Researcher: The target is a JAB domain-containing protein from Moraxellaceae, possibly just one domain of it: MIDKELVFQAQDQSLVVISTEVANVLVSYRQLSDSSQESAGVLIGERRGVHMIIKMLSEPSHWDIRSRFMVDRVSKHHQKAVDNAFKKSNGEWHYLGEWHTHPEDVPKPSMTDYSSWHKNLTSDHPLILIIVGRTQFWVGKKINSRIEVLQIKA

The starting design is an antibody Fv, numbered sequentially along each chain: VH: EVQLLESGGGLVQPGGSLRLSCAASGIDDDYYYESYWVRQAPGKGLEWIGSINNEPVPDTYYADSAKGRFTISRDNSKNTLYLQMNSLRAEDTAVYYCARGTPDTDFGFDLWGQGTLVTVSS VL: DIQMTQSPSSLSASVGDRVTITCQASESVSSIFFAWYQQKPGKAPKLLIYRASTLQSGVPSRFSGSGSGTDFTLTISSLQPEDFATYYCQQSDDNRSQWVTFGGGTKVEIK

Predicted starting complex, target first:
């Protein structure tokens, strides 16, 4: 159980905040057994200047083909979650990026992750990338082709 | 134009050491890439030796033939890749290439240096 | 450890011939990180095909790649004089266990 929000910081002092609720949903998808499927979804929330606050995520459904590379903006389930959040928030909540799980304790992106991100995530806005490991999160901030690994802030 | 240039090859005795360099020019250091060392013994095929990425704390990987004897490192301020080779043997005689892979080509080695010859002989 | 077996090890062909080179992996490999290279004598290798079937920029359309799992094929539909070279397949392991393996090479010579 996560009992407070998670805050990550970039070198330029910008922050990425994961609400307690979102953090606990991410933890619930950890691959804790050999048979655990990879899970993925999109991140939704607010941009406040250079800072980003993750308020919501989309989750896998029984309609998803679960793989490390099937979560993008073209999936109808995930795209509908983004569209609904934008409408309900009166335009305040936007697509912020994506998340997925890895089966290792301390995750790092694979070659497949980098290739998929490069091919599928072409926004001109900064995007958040989250990999959920068995014990830790990896959080990156993508600006165009560059990805900065963010450090957790106490 | 992006270029890779190896240097530091030469003749070395068995048991000796040698450090190879791979200078990169024109590489966008804000873009994720992996660098590779690949060798080719005379008349033989290509053999991957190891890899290193350009993360601030880089990950390195080695072929079994290199583990314990070779070390790959980078100096990001100089855009230079290194291969430290210790305890050299005759079978390490080869042309040594540095190469690069990026997400653009799904880490196909889309850029290669021209190679530097290492000869291990008494 | 994954072994990559290329066939044939060498071949002779005439300009205009259709050439097929195969690469067989000892176990299933990712087609995403499967590539083909061309190497001419005294030169560094050159990437021809990545993602098993995608042509690298500047590579003529007479080259094509196909395959998945354990079996991969490079085809040259109409051999040209500049295509006489040695060709290598390559696989990479996505799981960061870091096995990059090249095939043994196929030398294509003028008949």

How does it sit on the target?

Modeller: It has no reliably placed pose, so its contacts are unknown. Every structure and binding effect here is computed, and nothing is measured. Each mutant is compared with the parent sequence, meaning the best design so far.

Researcher: What does VH V57E in CDR-H2 do?

Modeller: It scores below the parent sequence. A small hydrophobic side chain becomes acidic, but neither version settles on the target, so contacts offer no explanation.

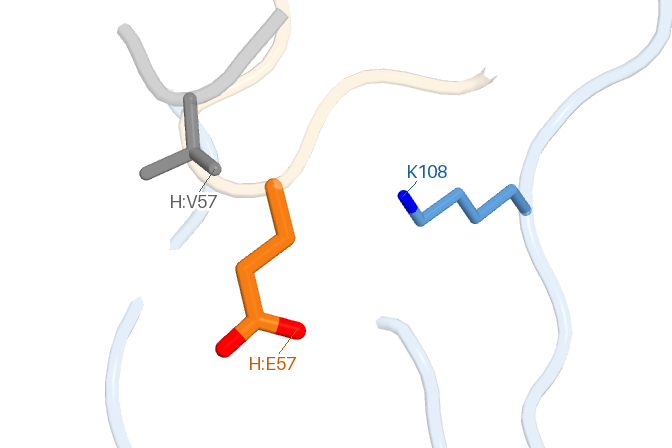
VH V57E near target Lys108, with the old side chain gray, the new one orange and target residues blue. Throughout, dashed lines are the polar contacts of just the one model drawn; the discussion ignores those that don't recur across predictions.

Researcher: And VL D94N in CDR-L3?

Modeller: This also scores below the parent sequence. Asparagine keeps the size and removes the charge, and the pose stays uncertain.

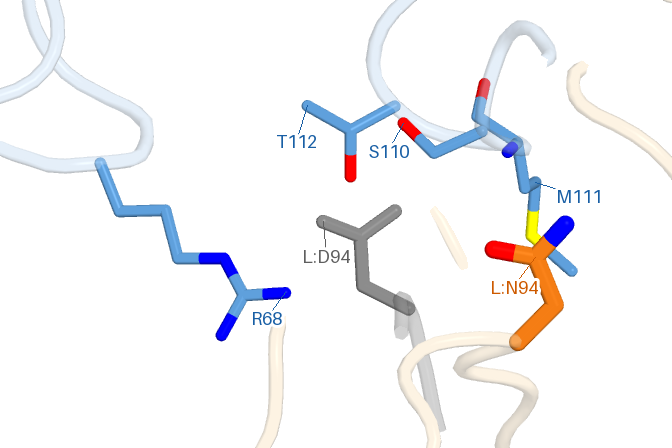
VL D94N with target Arg68, Ser110, Met111 and Thr112.

Researcher: What about VL R96F, in the same loop?

Modeller: The mutant scores below its parent. Trading a positive charge for an aromatic ring yields no dependable placement.

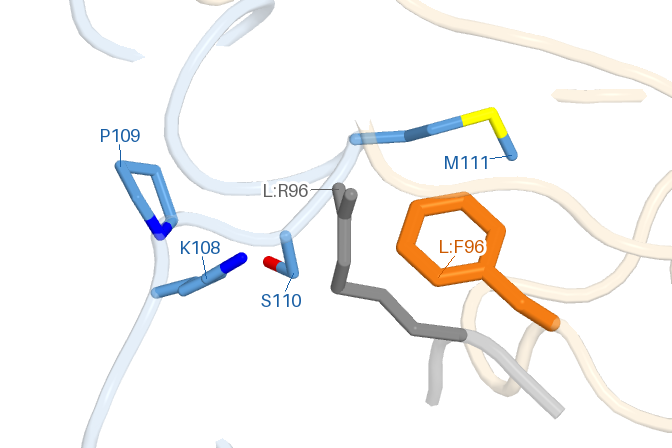
VL R96F with target Lys108, Pro109, Ser110 and Met111.

Researcher: How does VL D93Y, also in CDR-L3, fare?

Modeller: Below the parent sequence. A bulky ring replaces a short acid, with no trustworthy contacts for either.

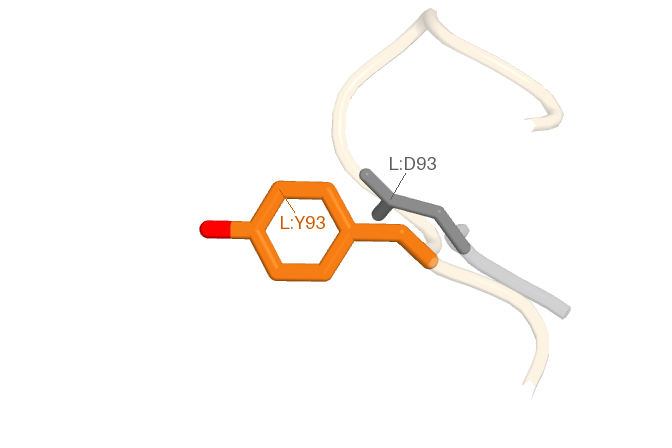
VL D93Y, with no target residue close enough to draw.

Researcher: Suppose VH P103A in CDR-H3 comes with VL F33W in CDR-L1?

Modeller: The pair scores below the parent sequence. Alanine frees the backbone and tryptophan enlarges a ring, but the pose is unresolved and their effects cannot be separated.

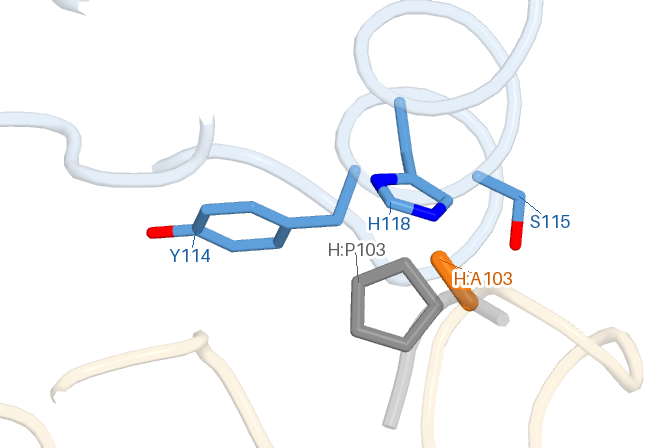
VH P103A with target Tyr114, Ser115 and His118.

Researcher: And VH P103N alone?

Modeller: That scores below the parent too. A polar amide replaces the rigid proline, and the Fv remains unplaced.

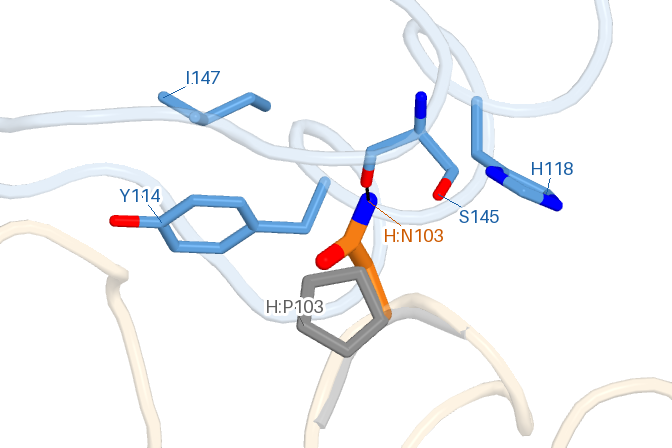
VH P103N with target Tyr114, His118, Ser145 and Ile147, the old binder overlaid on the new pose.

Researcher: What happens with VL R96Y?

Modeller: Tyrosine scores below the parent's arginine, as phenylalanine does. Both remove a positive charge, though without a firm pose I cannot say that is the cause.

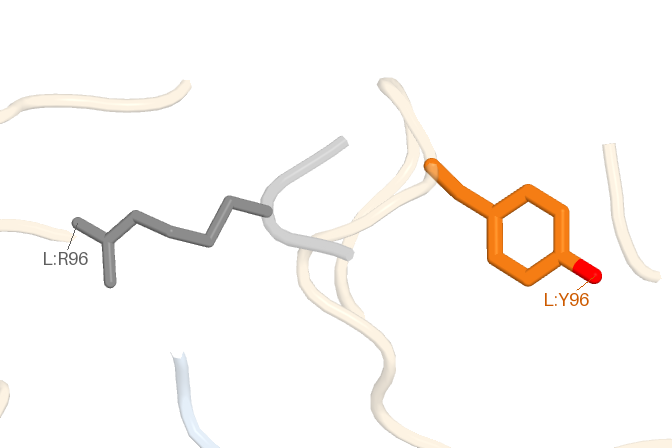
VL R96Y, the old binder overlaid on the new pose, with no target residue close enough to draw.

Researcher: How about VH Y32M in CDR-H1 together with VH P103Y?

Modeller: Together they score below the parent sequence. One loop loses an aromatic ring and another gains one, with no settled interface to show which matters.

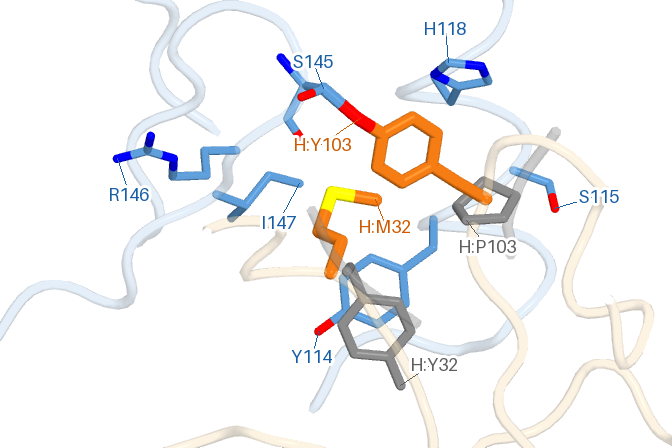
VH Y32M and P103Y with target residues including Tyr114, His118 and Arg146.

Researcher: And VH P103K?

Modeller: Lysine scores below proline. The long, positive side chain brings no convincing pose, so the starting design is still the parent sequence.

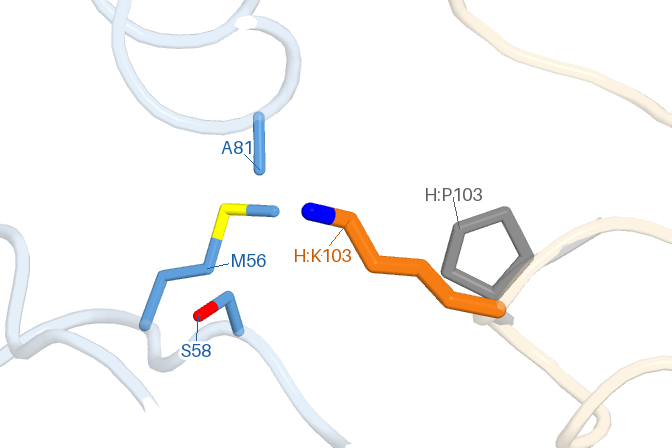
VH P103K with target Met56, Ser58 and Ala81, the old binder overlaid on the new pose.

Researcher: What does VH D104E, next door in CDR-H3, do?

Modeller: It scores far above the parent sequence and is carried forward. The Fv now has a defined pose, with VH Glu104 resting against His118 on a target helix. Glutamate keeps aspartate's charge and adds one methylene, so extra reach may be what helps, although one contact hardly explains so large a change.

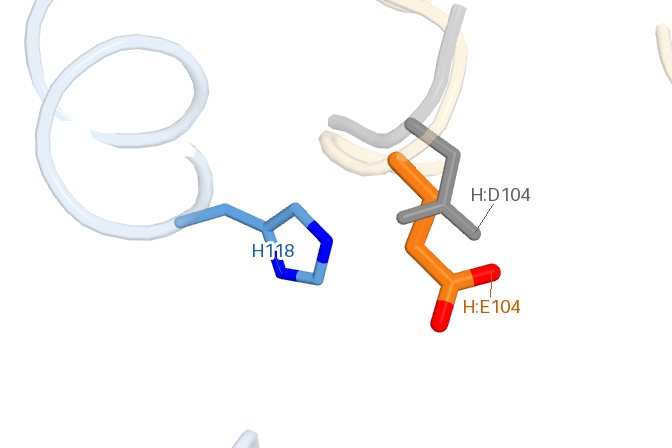
VH D104E with target His118.

Researcher: On that background, what about VH P103I?

Modeller: It scores below the new parent sequence. Isoleucine lies against target Tyr114 and His118 just as proline does, but the pose shifts. VH Glu55 gains contact with target Val149, VL Phe33 with Ser115, and VL Ser92 with Met111. Meanwhile VH Glu104 leaves target His118, VH Asp30 leaves Arg146, and VL Asp94 loses a hydrogen bond to Thr112. Proline may hold the loop in a useful shape, which would fit every replacement tried here.

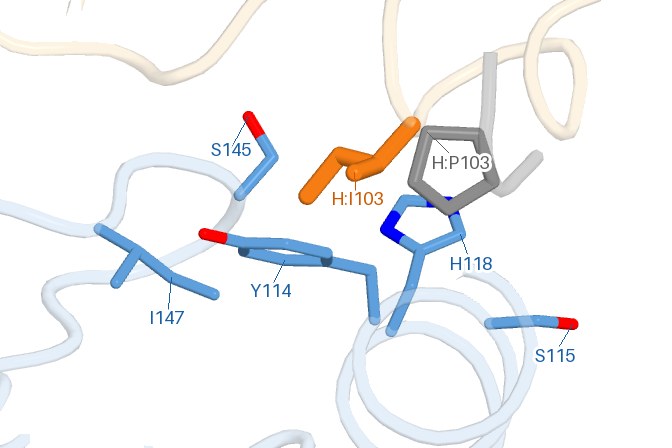
VH P103I with target residues including Tyr114, Ser115 and His118.

Researcher: What of VH Y31V in CDR-H1 combined with VL D94E?

Modeller: This mutant scores above the parent sequence, and both mutations stay. VH Tyr31 leans on target Ser145, whereas the smaller valine only grazes Ser145 and Arg146. VL Asp94 touches target Met111 and hydrogen-bonds to its backbone, and to Thr112 and its backbone. The longer glutamate keeps the Met111 interactions and reaches Ser110, but gives up the Thr112 bonds. VL Trp99 also meets target Met111. Better packing there might outweigh the losses, but neither mutation can be credited alone.

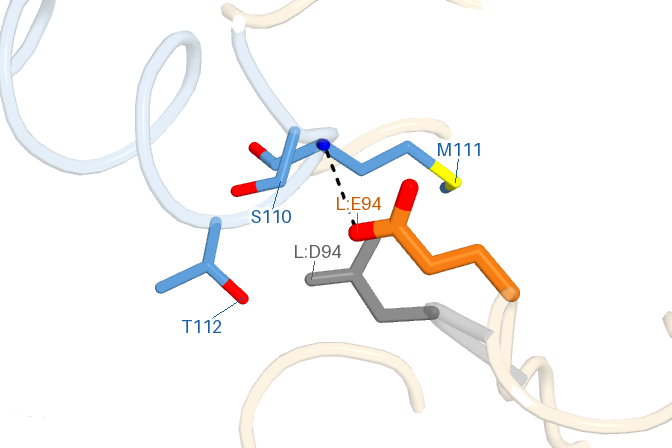
VL D94E with target Ser110, Met111 and Thr112.

Researcher: And VH E55F in CDR-H2 with VL Q98N in CDR-L3?

Modeller: That combination scores far below the parent sequence. VH Glu55 forms a salt bridge with target Lys108, while phenylalanine cannot pair with the charge and rests on Tyr114 instead. Neither glutamine nor the shorter asparagine at VL 98 touches the target consistently. The lost bridge is the likelier cause, though no mutant isolates it.

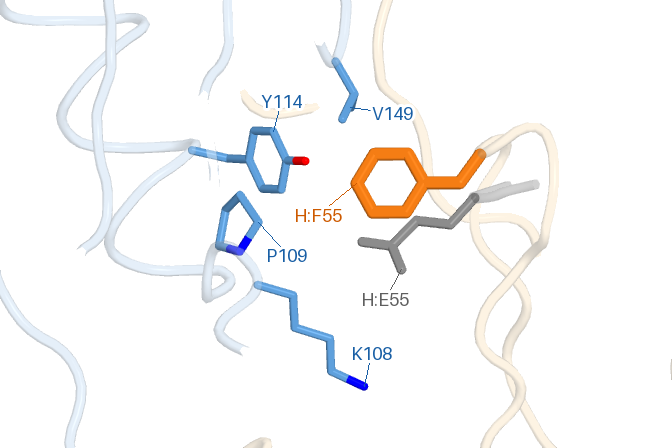
VH E55F with target Lys108, Pro109, Tyr114 and Val149.

Researcher: How does VL S92I in CDR-L3 do?

Modeller: It scores above the parent sequence and is kept. Serine has no lasting target contact, whereas isoleucine nestles against Met111, a plausible hydrophobic match. VL Gln98 also comes onto target Met111 as VL Trp99 leaves it, and VL Glu94 exchanges its Ser110 contact for hydrogen bonds to Thr112. That rearrangement may contribute too.

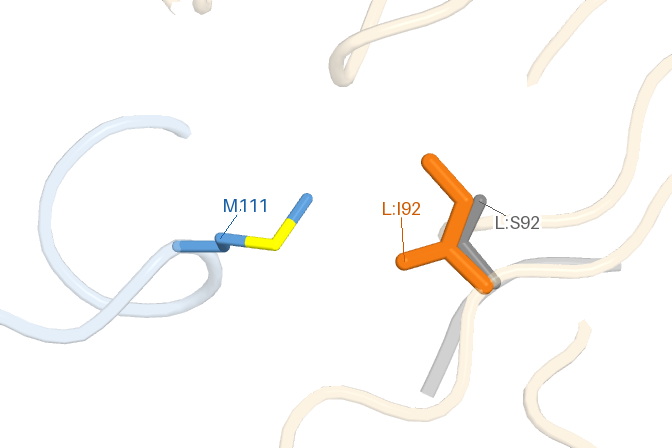
VL S92I with target Met111.

Researcher: Which design is best overall?

Modeller: The one carrying VH Y31V and D104E with VL S92I and D94E: VH: EVQLLESGGGLVQPGGSLRLSCAASGIDDDVYYESYWVRQAPGKGLEWIGSINNEPVPDTYYADSAKGRFTISRDNSKNTLYLQMNSLRAEDTAVYYCARGTPETDFGFDLWGQGTLVTVSS VL: DIQMTQSPSSLSASVGDRVTITCQASESVSSIFFAWYQQKPGKAPKLLIYRASTLQSGVPSRFSGSGSGTDFTLTISSLQPEDFATYYCQQIDENRSQWVTFGGGTKVEIK

It scores far above the start, and its predicted interface is moderately confident.

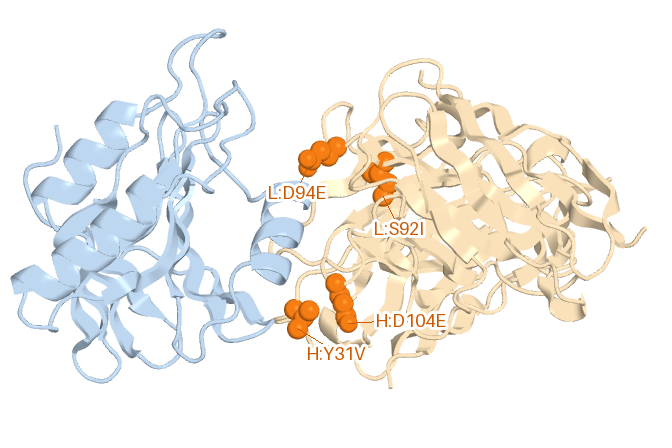
The final complex, with the target pale blue, the binder pale orange and side chains that differ from the start as orange spheres.

Researcher: So what does this target want from a binder?

Modeller: The predictions favor hydrophobic and aromatic cover along its helix. Target Met111 takes VL Ile92, VL Phe33 and VH Phe107, while Tyr114 takes VH Tyr32, Pro103 and Phe107. Target His118 suits the rigid VH Pro103 and the long VH Glu104.

Around that core they favor acids. VH Glu55 and Asp59 pair with target Lys108, which also hydrogen-bonds to the VH Val57 backbone. VH Asp28 pairs with target Arg146, VH Asp106 hydrogen-bonds to Ser115, and VL Glu94 to Thr112 and the nearby backbone.

They argue against replacing VH Pro103 and, less directly, against trading the VH Glu55 salt bridge for a ring. Positive charge near target Lys119 may also be best avoided: VL Arg51 sits close to it, though no mutant tests that.